Mutations in a nanobody designed against an antitoxin

An arginine in a loop of the target, an antitoxin, lay at the centre of the site, flanked by a methionine–phenylalanine patch and several tyrosines. The binder was a nanobody, numbered here sequentially along its chain. Nothing below was measured; all structures and effects on binding were predicted.

Target sequence: MKKIKGIEINPKIMFGKPVIAGTRIPVYLILDLLADGITRKEIIQDYYPSLTEEDVNAALKYGAKVIQNEEIKFVEKPEKSRIASL

Starting nanobody: QVQLVESGGGSVQAGGSLRLSCAASGSVSKIQISGWFRQAPGKEREGVAALLRKPGPAYYANSVKGRFTVSLDNAKNTVYLQMNSLKPEDTALYYCAADLNARYTSDGLDEFDYWGQGTQVTVSA

The predicted pose of the binder on its target:
Amino acid sequence: MKKIKGIEINPKIMFGKPVIAGTRIPVYLILDLLADGITRKEIIQDYYPSLTEEDVNAALKYGAKVIQNEEIKFVEKPEKSRIASL
Amino acid sequence: QVQLVESGGGSVQAGGSLRLSCAASGSVSKIQISGWFRQAPGKEREGVAALLRKPGPAYYANSVKGRFTVSLDNAKNTVYLQMNSLKPEDTALYYCAADLNARYTSDGLDEFDYWGQGTQVTVSA
Repeated sequence: MKKIKGIEINPKIMFGKPVIAGTRIPVYLILDLLADGITRKEIIQDYYPSLTEEDVNAALKYGAKVIQNEEIKFVEKPEKSRIASL
Repeated sequence: QVQLVESGGGSVQAGGSLRLSCAASGSVSKIQISGWFRQAPGKEREGVAALLRKPGPAYYANSVKGRFTVSLDNAKNTVYLQMNSLKPEDTALYYCAADLNARYTSDGLDEFDYWGQGTQVTVSA
């Protein structure tokens, strides 16, 4: 199945930033924490107890997909910024 | 249970500054997101700023970016909204809000778990 399971983009949530579905937790923040050496276990136990391992995996898969699409867009015009509310 | 109490609202001329405070009490260690919202008469309530209390990044509406800053004093359990270069269109009732688990239950129309009473900010031309 080829969809971004567990990720939501909603203009009314966190200014339209990609979030873990059903939460206000930005996907990029999960990636930043992992990059800073915070483990999956720590993210769930010490930061966001409502997340699951599947949610952390969904953030990683979303990041990978965005990078794949961004490489395709290198020869195109930059995207416009988004406007949203919390 | 969490209680939120705003203070610091008032009247100011355009170009001025105000600092709002949101003191939290109760189960404050469980708060994951602190937010500031505002509502002008006849308008929908809108998000102004959000702070993920751990690890601490802040987010802003485009209309206030560069002028407003949210911060947290953990020792006092108080969230601040520093509002600089105020404009008449910033006139509104400002609410602080807290979310314990960073979740919502519907199409993003869900509300934060706890809300303050609101503090009025009035900016004259």

Each variant was built on the best design so far, called the current lead, and compared with it. Mutated residues belong to the nanobody, and their contact partners to the target.

Variant 1. A50L altered a CDR2 alanine that touched the target's M14 and L86. Introducing it improved predicted binding, and this variant became the current lead. Leucine kept M14 and exchanged L86 for F15, so the longer side chain probably covered more of this nonpolar patch.

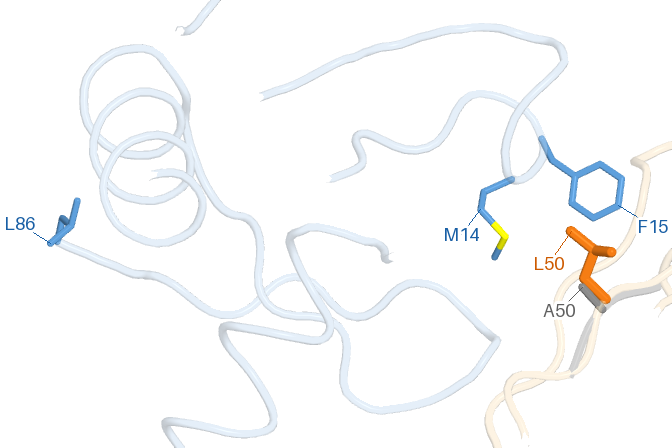
A50L with target M14, F15 and L86, showing the old side chain in gray, the new one in orange and target residues in blue. In every panel, a dashed line is a polar contact in that particular model; the text goes by what most predictions agree on, which may be fewer bonds.

Variant 2. P55S in CDR2 was combined with Y104H and D110W in CDR3. P55 had rested on L29 and Y47, and D110 had formed a salt bridge with R24. Y104 had hydrogen-bonded to E8 and the G22 backbone while lying against I13, G22, T23 and R24. In the computation, the set appeared to compromise binding. Histidine kept the tyrosine's contacts, but serine lost L29, and tryptophan traded the salt bridge for packing on K12 and F15. Either loss could have contributed.

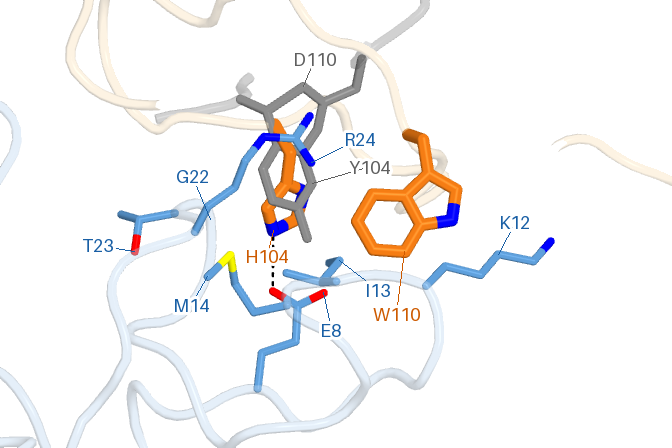
Y104H and D110W with target E8, K12, I13 and R24.

Variant 3. L52E replaced a CDR2 leucine lying against P26, and D110T removed the aspartate paired with R24. The pair was predicted to fall far behind the current lead. No reliable bound arrangement emerged. A charge beside nonpolar P26 and the removal of a partner for R24 were both plausible causes.

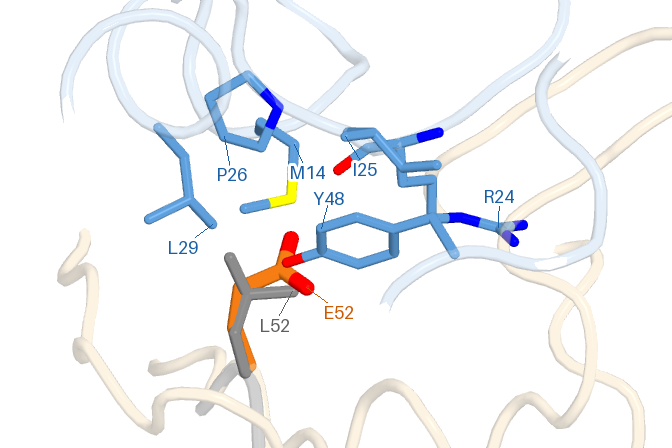
L52E with target I25, P26, L29 and Y48.

Variant 4. Y59L was paired with D99N. Y59 in CDR2 had contacted M14, F15, K17 and Y28 and hydrogen-bonded to Y28, while D99 in CDR3 had formed a salt bridge with R24. Together they brought a large decline in predicted binding, and the complex could not be modelled with confidence. Leucine lacks the ring and hydroxyl, and asparagine lacks the charge, so either may have removed an anchor.

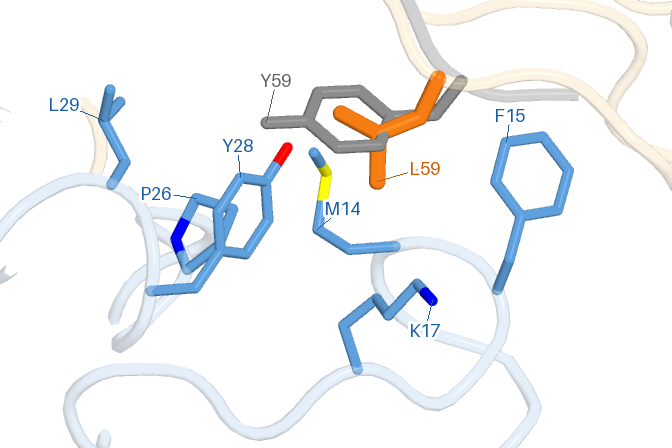
Y59L with target M14, F15, K17 and Y28.

Variant 5. P55A alone changed the proline that sat on L29 and Y47. It appeared to weaken modelled binding. Alanine kept Y47 but lost L29, and a backbone hydrogen bond to Y48 passed from the nanobody's K54 to A55. The proline ring probably both reached L29 and held the loop in shape.

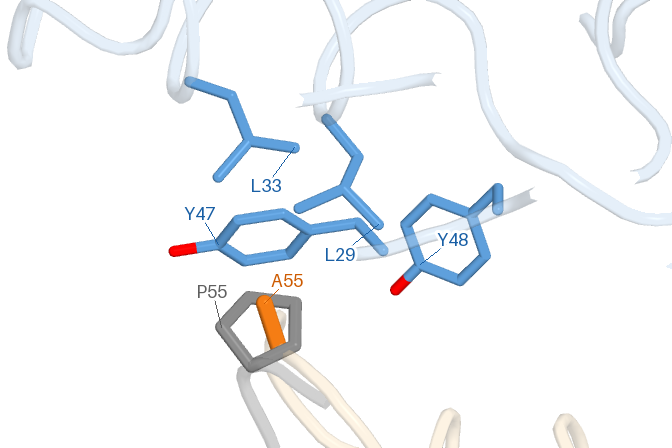
P55A with target L29, L33, Y47 and Y48.

Variant 6. L50R and P55V replaced the leucine on M14 and F15 and the proline on L29 and Y47. This variant was expected to come out far behind the current lead, and its placement on the target was uncertain. Arginine brought a charge to a nonpolar patch, and valine removed the proline's backbone constraint; their effects could not be separated.

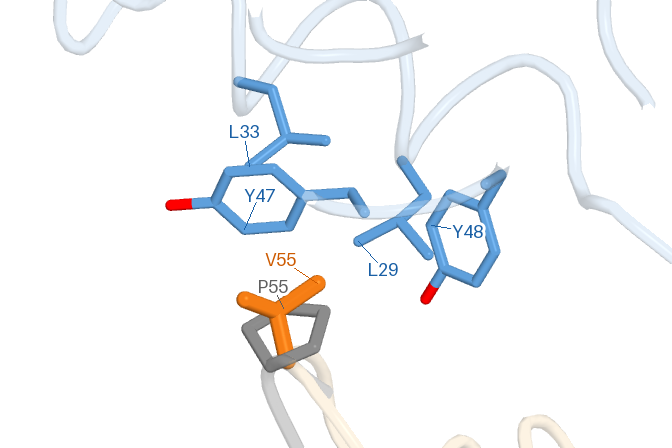
P55V with target L29, L33, Y47 and Y48.

Variant 7. A102V and L109A both lay in CDR3. A102 had touched I25 and made a backbone-to-backbone hydrogen bond with R24, whereas L109 had no persistent contact. Introducing both improved predicted binding, and the variant became the current lead. Valine kept the alanine's contacts and added Y48, while A109 stayed unengaged. The nanobody's Q32 gained a hydrogen bond to the Y47 backbone, and its N101 gained hydrogen bonds to R24 and S50, although D110 lost its salt bridge. Better filling beside I25 and Y48 was a likely explanation, but neither mutation was isolated.

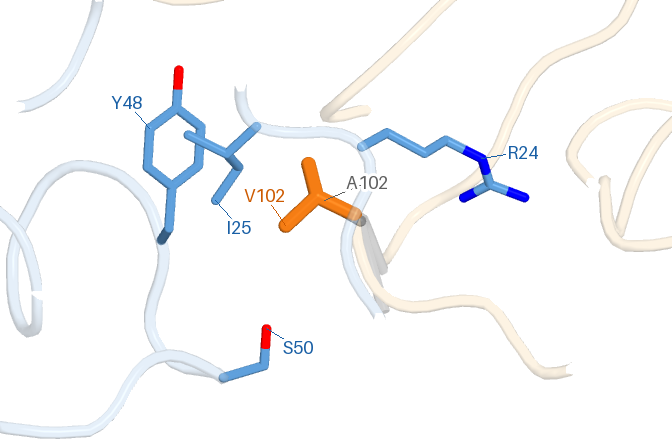
A102V with target R24, I25, Y48 and S50.

Variant 8. L50A, at the M14 and F15 patch, was combined with D107G and G108S in CDR3. D107 had only grazed I13, and G108 had grazed I13 and R24. The combination appeared neutral in the prediction, and the lead was unchanged. A50 lost F15, G107 had no lasting contact, and S108 brushed R24. Either F15 mattered less in this background or the CDR3 changes offset its loss.

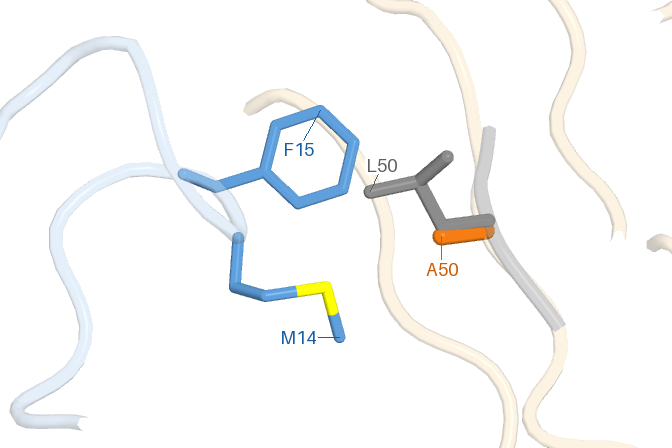
L50A with target M14 and F15.

Variant 9. L50A was next combined with N101S and Y104K. L50 had covered M14 and F15, N101 had hydrogen-bonded to R24 and S50, and Y104 had spanned E8, I13 and G22 through R24. The variant was predicted to trail the current lead. A50 lost F15, and S101 lost the bond to S50. Lysine formed a salt bridge with E8 but no longer packed against T23 or R24, suggesting that the new charge pair did not repay the combined losses.

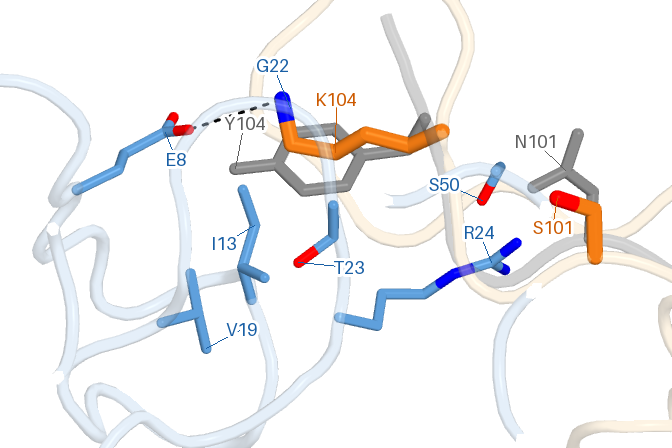
Y104K and N101S with target E8, I13, G22, T23, R24 and S50.

Variant 10. Q32I, V102W and Y104W replaced the CDR1 glutamine bonded to the Y47 backbone, the valine on I25 and Y48, and the tyrosine bonded to E8. The result was a large drop in predicted binding. W102 additionally reached P49, but I32 made no stable contact, and W104 lost the E8 hydrogen bond and the R24 packing. The nanobody's N101 and R103 also lost contacts with S50. Two bulky rings may have displaced CDR3.

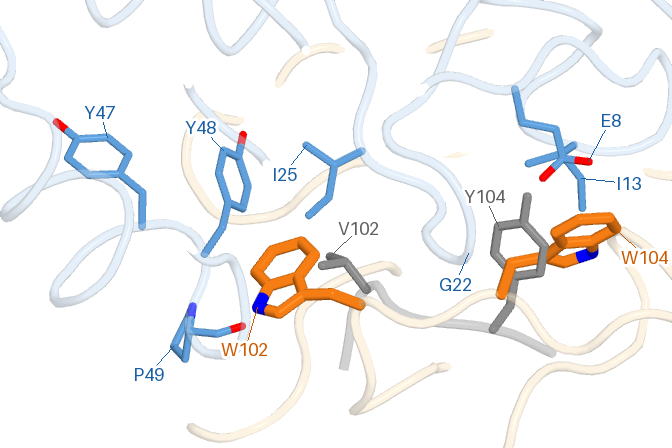
Y104W and V102W with target E8, I13, I25, Y48 and P49.

Variant 11. L50I exchanged the leucine on M14 and F15 for its isomer. By the computation, it appeared to leave binding about the same, so leucine stayed. Isoleucine touched the same residues, suggesting that the patch accepted either branching pattern at this size.

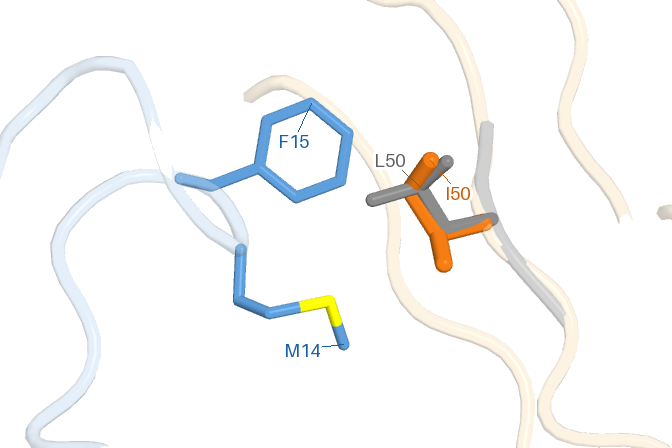
L50I with target M14 and F15.

Variant 12. I33W and D107Y enlarged a CDR1 isoleucine that lay against R24 and an aspartate that scarcely reached I13. The pair was expected to land far behind the current lead. W33 added M14 and the nanobody's L52 gained Y48, while Y107 found no steady partner. However, the nanobody's Q32 and P55 lost their Y47 contacts, and its P57 lost L29. The added bulk may have pushed CDR1 and CDR2 out of position.

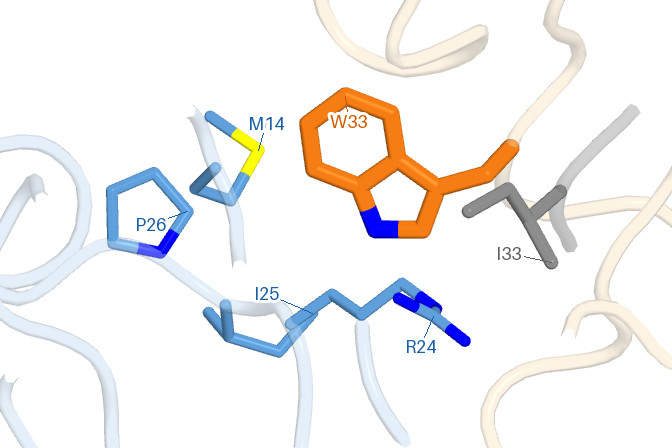
I33W with target M14, R24, I25 and P26.

Variant 13. V102A and Y104Q shortened the valine on I25 and Y48 and replaced the tyrosine between E8 and R24. Introducing them sharply reduced predicted binding and left no dependable model of the complex. Earlier leads had tolerated A102, so loss of the aromatic ring was the likelier cause, though it was not tested alone.

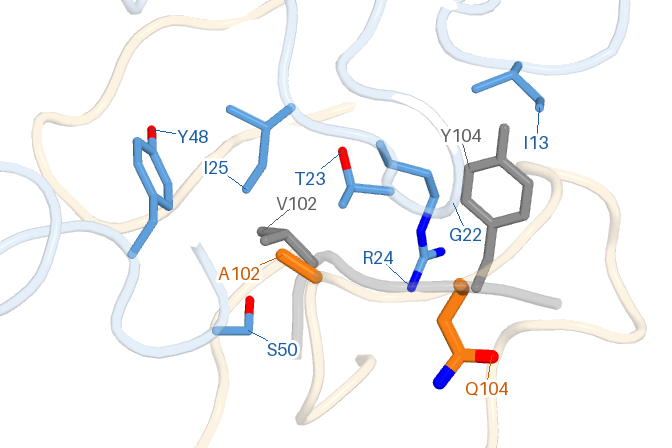
V102A and Y104Q with target I13, G22, R24, I25 and Y48.

Variant 14. F112Y added a hydroxyl to the CDR3 phenylalanine lying against R24. It appeared neutral for modelled binding and was not kept. Tyrosine made the same contact, probably because either ring can lie against an arginine side chain.

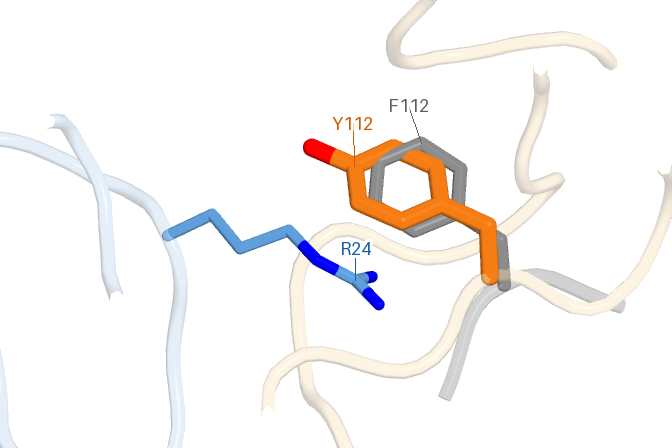
F112Y with target R24.

Variant 15. Q32E, A109F and D113E changed the glutamine bonded to the Y47 backbone and two CDR3 residues without persistent contacts. This variant was predicted to come out ahead and became the current lead. E32 only brushed Y47 and P49, F109 grazed K12, and E113 remained unengaged. Elsewhere, the nanobody's framework residue E44 formed a salt bridge with K12, its D99 packed against R24, and its G108 backbone hydrogen-bonded to N10. The mutated residues' own contacts did not explain the gain, which may have been indirect.

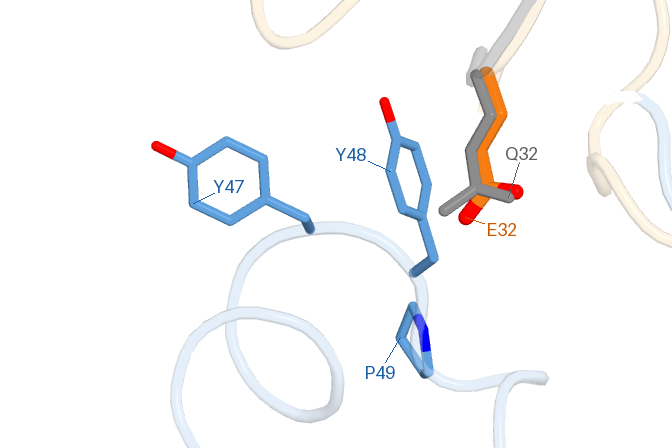
Q32E with target Y47, Y48 and P49.

Variant 16. L50V and F112L shortened the leucine on M14 and F15 and removed the ring against R24. The outcome was a large decline in predicted binding. Both replacements kept their partners, but the E44 salt bridge to K12, the Y59 hydrogen bond to Y28 and the D99 packing on R24 disappeared. Since even alanine had been tolerated at position 50 in variant 8, F112L was the stronger suspect, although it was not isolated.

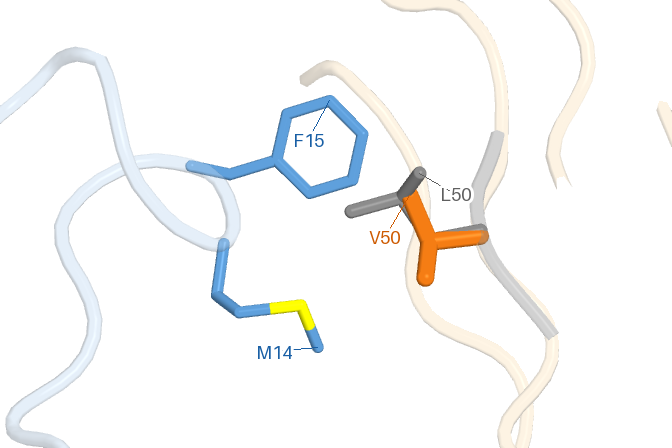
L50V with target M14 and F15.

The best design was variant 15, which differed from the start by Q32E, A50L, A102V, L109F and D113E. Its predicted binding was far better than the starting nanobody's, and its interface was modelled with confidence.

Final nanobody: QVQLVESGGGSVQAGGSLRLSCAASGSVSKIEISGWFRQAPGKEREGVALLLRKPGPAYYANSVKGRFTVSLDNAKNTVYLQMNSLKPEDTALYYCAADLNVRYTSDGFDEFEYWGQGTQVTVSA

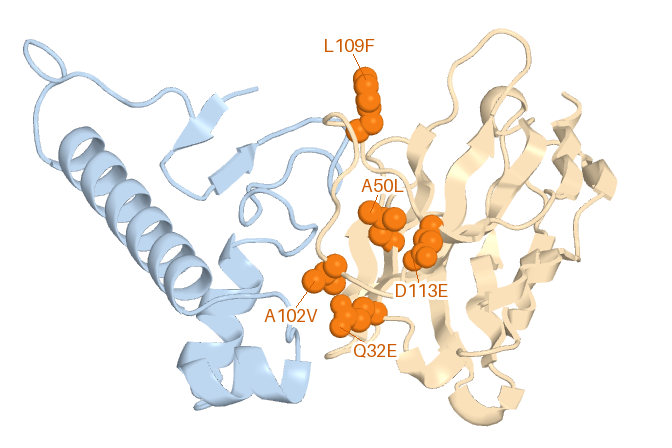
The final complex, with the target in pale blue, the nanobody in pale orange and the side chains that differ from the start as orange spheres.

Overall, the predictions favored a binder that surrounded the target's R24. In the final model, acidic D99 and D110 both paired with it, I33 and aromatic F112 lay against it, and the backbones of N101, V102 and E111 hydrogen-bonded to it. Tyrosine or phenylalanine served at position 112. Tyrosines at 59 and 104 supplied broad packing and hydrogen bonds to the target's Y28 and E8. The nonpolar patches suited leucine or isoleucine at 50 for M14 and F15, leucine at 52, proline at 55 for L29 and Y47, and valine at 102 for I25 and Y48.

The predictions disfavored replacing P55. They also went against charges at 50 or 52, tryptophan at 33 or 102, removal of the acids facing R24, and loss of Y59, Y104 or the ring at 112, although these changes were seen only in combination with others.